User: The target is an SRPBCC family protein.

Target sequence: MTKNIISKIVELENCSEENLSKAVYKSEIWEEISPVNEMKAEFRSPNVLYSEIIDRVAVLNYPIELQGELVLTDKGVESDKGHLIEFNVRNNKDVKKLEGNLRIKNLQENKVKIGVFIHTFLLESDFLNLVGKNAWELVLRTKITDLLRNLEKLCKERSISNFL

Starting binder: MKVDITDKEDYREYLKEARKELIPFMEKVEEEIKAHGISDEEFNLTDDQDLLRDYKQLRKVLKEFLKNPGRSVIAREVLVELIEEVFNR

Advisor: Every structure and binding outcome here comes from prediction rather than measurement.

User: F43→W/R89→Q: keep or toss, binding-wise?

Advisor: Keep; predicted binding improves, making this the current lead. In a binder loop, W43 retains phenylalanine's contacts with target R103, K105, K113 and F117 and its backbone hydrogen bond to K113, while trading I9 for I114. At the binder's tail, Q89 removes a positive charge near target K8 and R149. The broader ring or the reduced repulsion could each be responsible.

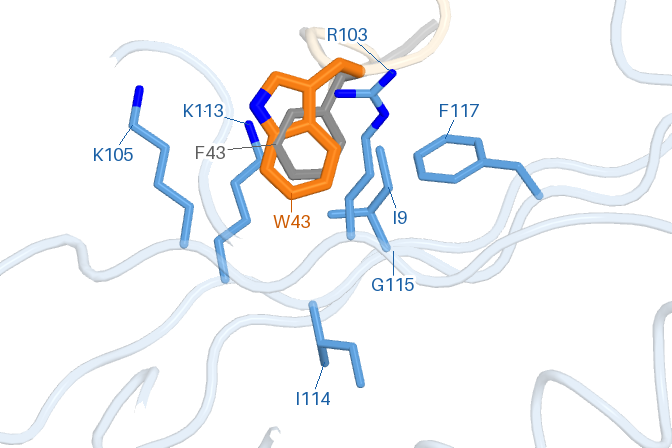
F43→W amid target R103, K105, K113, I114 and F117, with the old side chain gray, the new one orange and target residues blue. Here and below, any dashes link polar atoms that lie close in one sampled model; the description keeps to bonds found in a majority of the models.

User: True or false: A75→S makes the binder weaker.

Advisor: True, it is predicted to become weaker, so the current lead stands. A75, in the binder's third helix, rests against target L60, whereas serine only grazes N61. Binder E42 also loses target F117. A hydroxyl probably suits this greasy spot less than a plain methyl does.

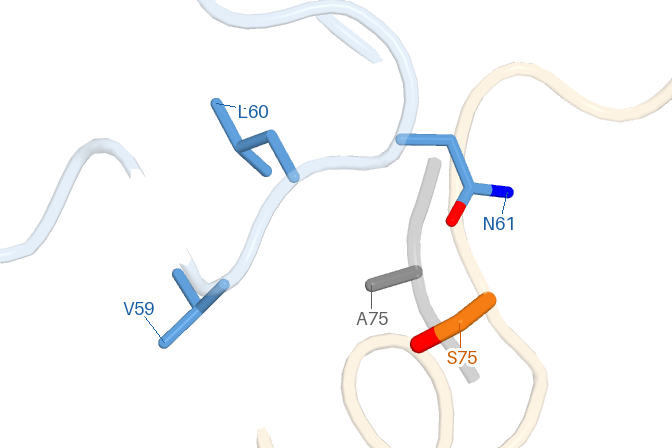
A75→S beside target V59, L60 and N61.

User: What would you expect from Q57→I/I74→V?

Advisor: Expect weaker binding, so neither edit stays. Q57, in the binder's second helix, hydrogen-bonds to the backbone of target N134. Isoleucine still meets target L138 and R141 and adds E137, but cannot make that bond. In the third helix, V74 exchanges light contacts with target V59, L60, A135 and V139 for W136. The lost bond is a plausible cause, though neither edit is isolated.

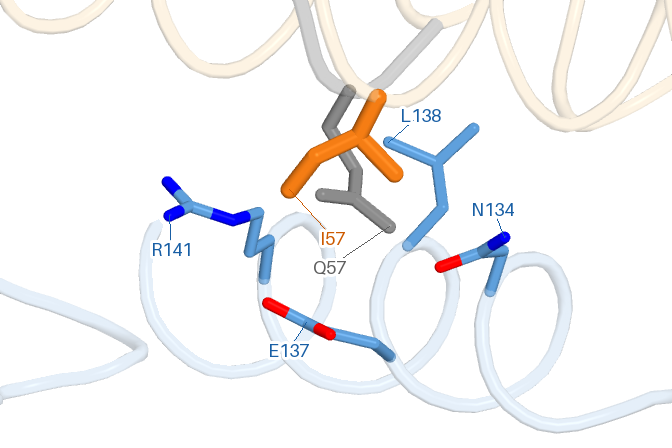
Q57→I with target N134, E137, L138 and R141.

User: I'm deciding whether to order L45→I/E64→K. Is it better or worse than the current lead?

Advisor: Worse; predicted binding drops, and the pair is discarded. The binder's loop residue I45 sits more firmly against target S7, but second-helix K64 gives up glutamate's hydrogen bond to target N134 for one to the V131 backbone. Binder D50 and Q57 gain polar partners, while W43 loses its bond to target K113 and V61 leaves L138. The losses seem to outweigh the gains.

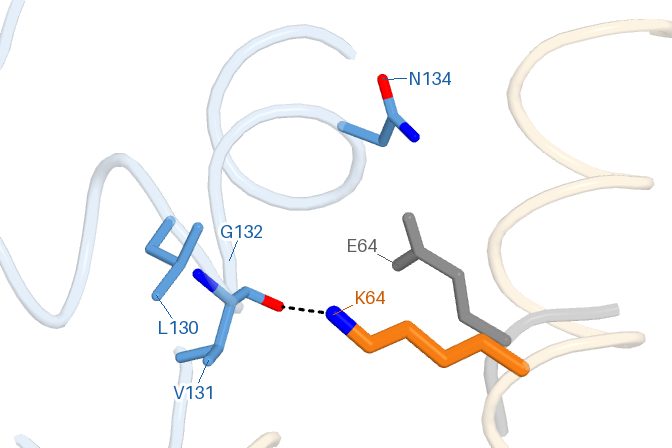
E64→K near target V131 and N134.

User: L58→M: keep or toss?

Advisor: Toss; predicted binding worsens sharply, and the candidate has no reliable placement on the target. Binder L58, in the second helix, only brushes target L138, too little to explain such a drop. Perhaps leucine's branched shape helps hold the binder's helices in position.

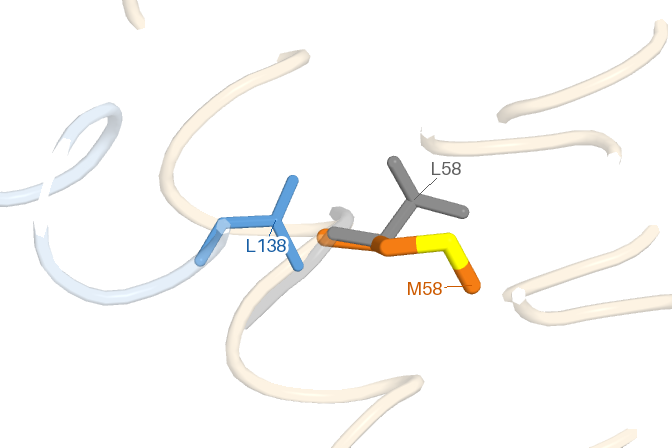
L58→M next to target L138.

User: True or false: F65→A weakens binding.

Advisor: False, it is predicted to bind far more strongly and becomes the current lead. Neither phenylalanine nor alanine at this second-helix position touches the target consistently, so direct contacts don't explain the gain. Removing a bulky ring may let the binder's helices settle differently.

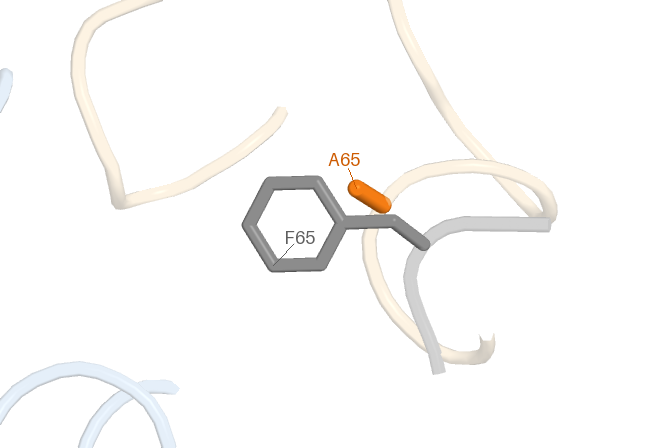
F65→A, with no target residue close enough to draw.

User: What should I expect if V78→F is applied?

Advisor: Expect stronger binding; this is now the current lead. Valine in the binder's third helix touches target V59, and phenylalanine extends that reach to V139 and T142. Binder I74 loses target A135 and L82 loses T142, but the larger ring appears to fill this mostly hydrophobic patch well enough to compensate.

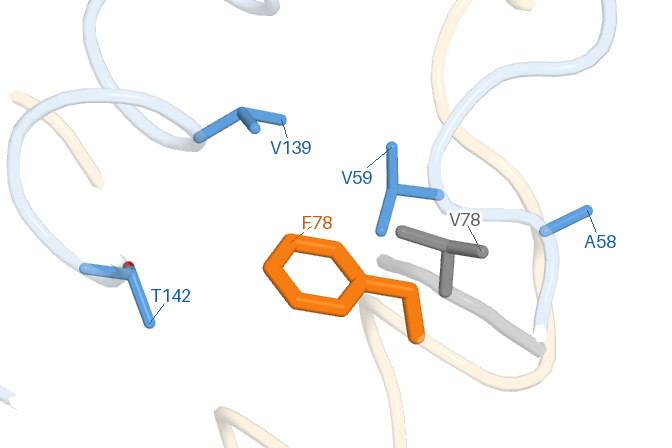
V78→F among target V59, V139 and T142.

User: Would D47→N/D50→Y bind better or worse than the current lead?

Advisor: Much worse by prediction, with no dependable binding arrangement, so both edits go. Each removes a negative charge from the binder's second helix. D47 only skims target I9, but D50 forms a salt bridge with target K8 that tyrosine cannot replace. That makes D50→Y the likelier culprit, though this is unproven.

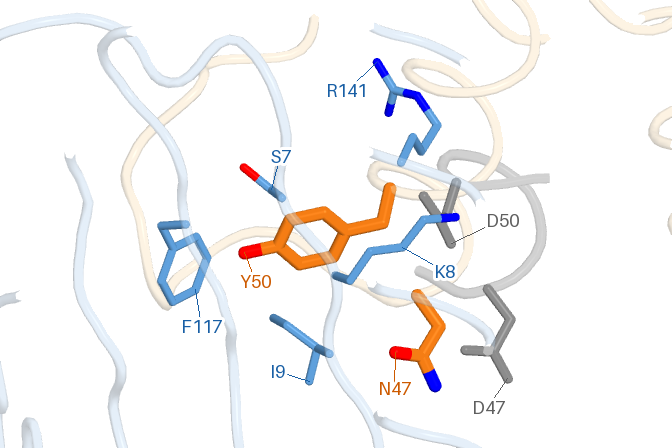
D50→Y and D47→N near target S7, K8, I9 and R141.

User: Keep or toss L58→M/K60→E?

Advisor: Toss; computed binding falls steeply. In the binder's second helix, M58 still meets target L138 and E60 still meets N134. The losses lie elsewhere: binder N44's hydrogen bond to target K113, Q57's contact with R141 and V61's with L138. L58→M fares badly alone too, so the charge reversal need not be to blame.

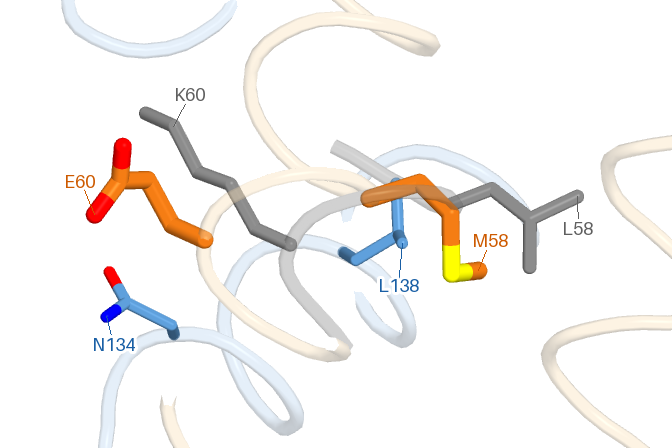
L58→M and K60→E with target N134 and L138.

User: True or false: L58→E gives a weaker binder.

Advisor: True, it is predicted to be far weaker, with no trustworthy complex, and leucine stays. In the current lead, binder L58 lies against target L138, so glutamate would put a charge on a hydrophobic contact. Since methionine also does poorly, shape probably matters here as well as greasiness.

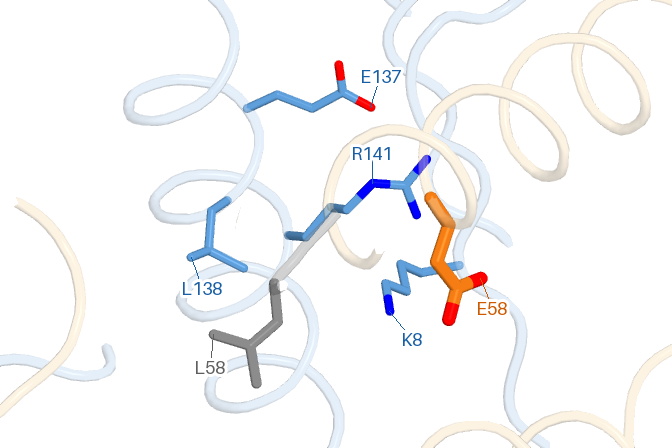
L58→E overlaid on the earlier design's pose, near target K8, E137, L138 and R141.

User: What would you expect with D54→N/F78→H?

Advisor: Expect much weaker binding, and the current lead holds. The candidate finds no convincing position on the target. Binder D54, in the second helix, forms salt bridges with target K8 and R141, which neutral asparagine cannot. Histidine puts a smaller, polar ring where F78 meets target V59, V139 and T142. Either change could be costly.

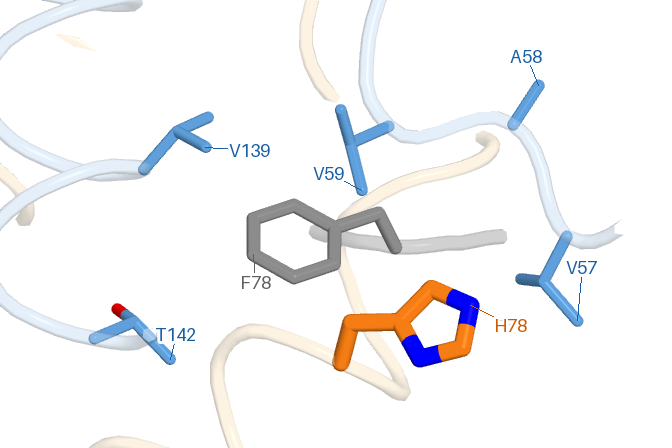
F78→H overlaid on the earlier design's pose, by target V59, V139 and T142.

User: I'm considering ordering I5→E/R19→K/D50→G. Better or worse?

Advisor: Worse; predicted binding drops heavily and the docking is uncertain, so none is kept. Binder I5, near the N-terminus, and R19, in the first helix, make no lasting target contact. Glycine at 50 removes the salt bridge to target K8 and may loosen the second helix. It is the natural suspect, though the other two could affect the fold.

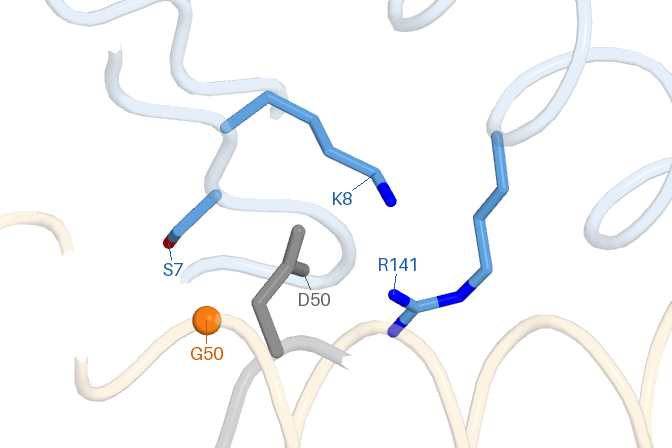
D50→G overlaid on the earlier design's pose, near target S7, K8 and R141.

User: D50→Q/L58→A/S72→H: keep or toss?

Advisor: Toss; modelled binding is far worse, and the binder shifts on the target. Q50 swaps the salt bridge with target K8 for a hydrogen bond to the I9 backbone. A58 hardly reaches target L138, and H72, in the loop before the third helix, loses serine's backbone bond to target N61. Binder Q57 also loses its bonds to N134. With so much changing, no single edit can be blamed.

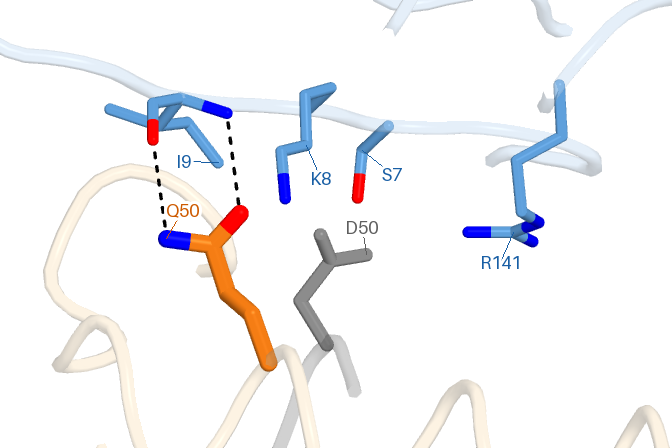
D50→Q beside target S7, K8, I9 and R141.

User: True or false: V73→G weakens the binder's hold on the target.

Advisor: True, the predicted hold is much weaker, so valine stays. Early in the binder's third helix, V73 nestles against target Y62, V131, G132 and A135 and forms a backbone hydrogen bond with N61. Glycine keeps none of these, and contacts around binder W43 rearrange too. Lost hydrophobic bulk and a floppier backbone probably both contribute.

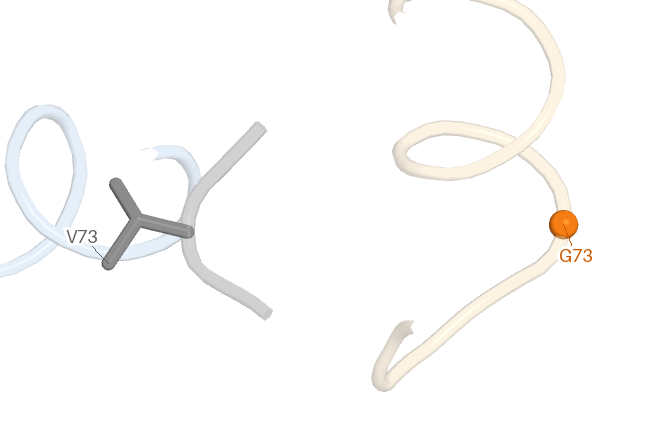
V73→G, with the old binder overlaid on the new pose and no target residue near enough to draw.

User: What would you expect from E17→A/E77→Q/E85→K?

Advisor: Expect stronger binding, and all three join the current lead. Binder position 17, in the first helix, stays clear of the target. In the third helix, Q77 meets target V59 and L60, where glutamate had no lasting contact. E85 pairs with target R149 but sits near the like-charged D146; K85 instead forms a salt bridge with D146 and touches T142. Both third-helix edits plausibly help, but their shares are unknown.

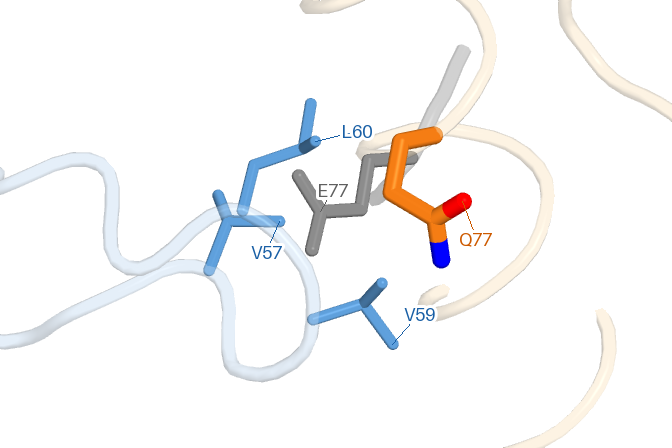
E77→Q near target V57, V59 and L60, with the old binder overlaid on the new pose.

User: If I order N68→A, does it beat the current lead or fall behind?

Advisor: Neither; predicted binding is about the same, and N68 remains. This binder residue lies in the loop between the second and third helices, and neither side chain engages the target consistently. Binder F78 loses target I64, at no evident cost.

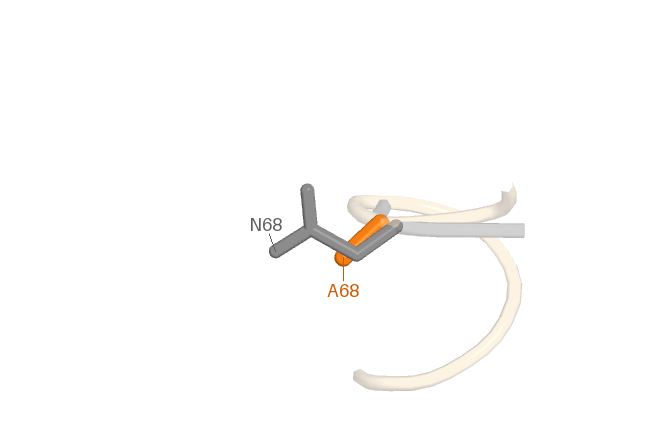
N68→A, with no target residue within drawing range.

User: R53→A: keep or toss, for binding?

Advisor: Either. Predicted binding is essentially unaffected, so the current lead is unchanged. Binder R53, in the second helix, only grazes target S7 and R141, and alanine still skims R141. Binder E42 gains a hydrogen bond to target N4. The long arginine side chain seems to add little.

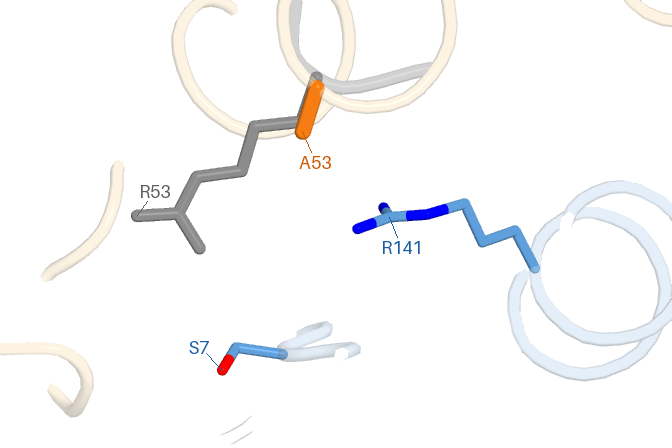
R53→A beside target S7 and R141.

User: True or false: Q57→R/V86→Y makes a weaker binder.

Advisor: True, it is predicted to be far weaker, with no well-defined complex, and is set aside. Binder Q57 hydrogen-bonds to target N134 and lies against E137, L138 and R141; arginine would bring a positive charge close to R141. Late in the third helix, V86 touches target L138, where tyrosine may be too bulky. Either could be responsible.

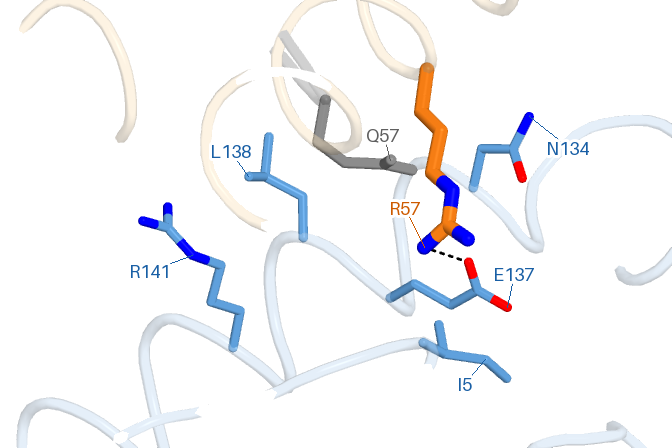
Q57→R among target N134, E137, L138 and R141.

User: Which design comes out best overall?

Advisor: The one carrying E17→A/F43→W/F65→A/E77→Q/V78→F/E85→K/R89→Q. It is predicted to bind far better than the starting binder, and its modelled interface is well defined.

Final sequence: MKVDITDKEDYREYLKAARKELIPFMEKVEEEIKAHGISDEEWNLTDDQDLLRDYKQLRKVLKEALKNPGRSVIARQFLVELIEKVFNQ

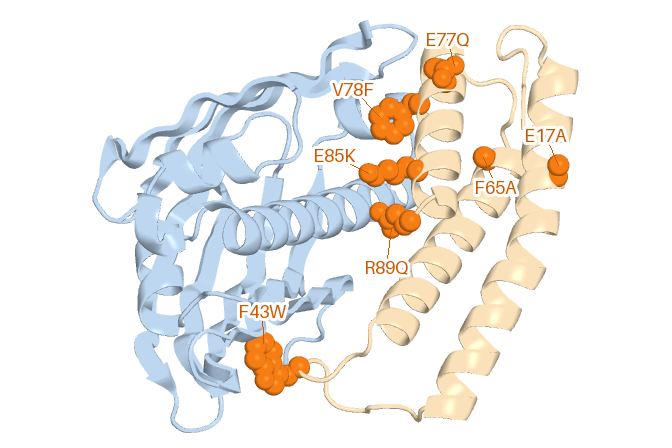
The whole final complex, with the target pale blue, the binder pale orange and side chains that differ from the start as orange spheres.

User: So what does this target want from a binder?

Advisor: The predictions favor a hydrophobic center with well-matched polar contacts around it. Binder L58, V61, L82 and V86 gather around target L138, while phenylalanine at 78 fills the neighboring patch, meeting target V57, I64, V131, W136 and V139 in the final model. Position 75 prefers alanine to serine. Valine at 73 matters when edited, although it is not among the final model's contacts. In the loop, a large aromatic at 43 lies against target R103, K105, K113 and F117.

On the polar side, the predictions favor acids at binder 50 and 54, facing target K8 and R141, and glutamine at 57 to bond with N134. The best design also has a neutral residue at 77, lysine at 85 opposite target D146, and no positive side chain at 89. These preferences rest on combined edits, so they are less certain. Away from the target, alanine at 65 is strongly favored over phenylalanine, while 53 and 68 tolerate alanine.

The changes to avoid are replacing L58, even with methionine, putting glycine at 73, adding polarity at 75 or probably 78, and removing the acids that face target K8.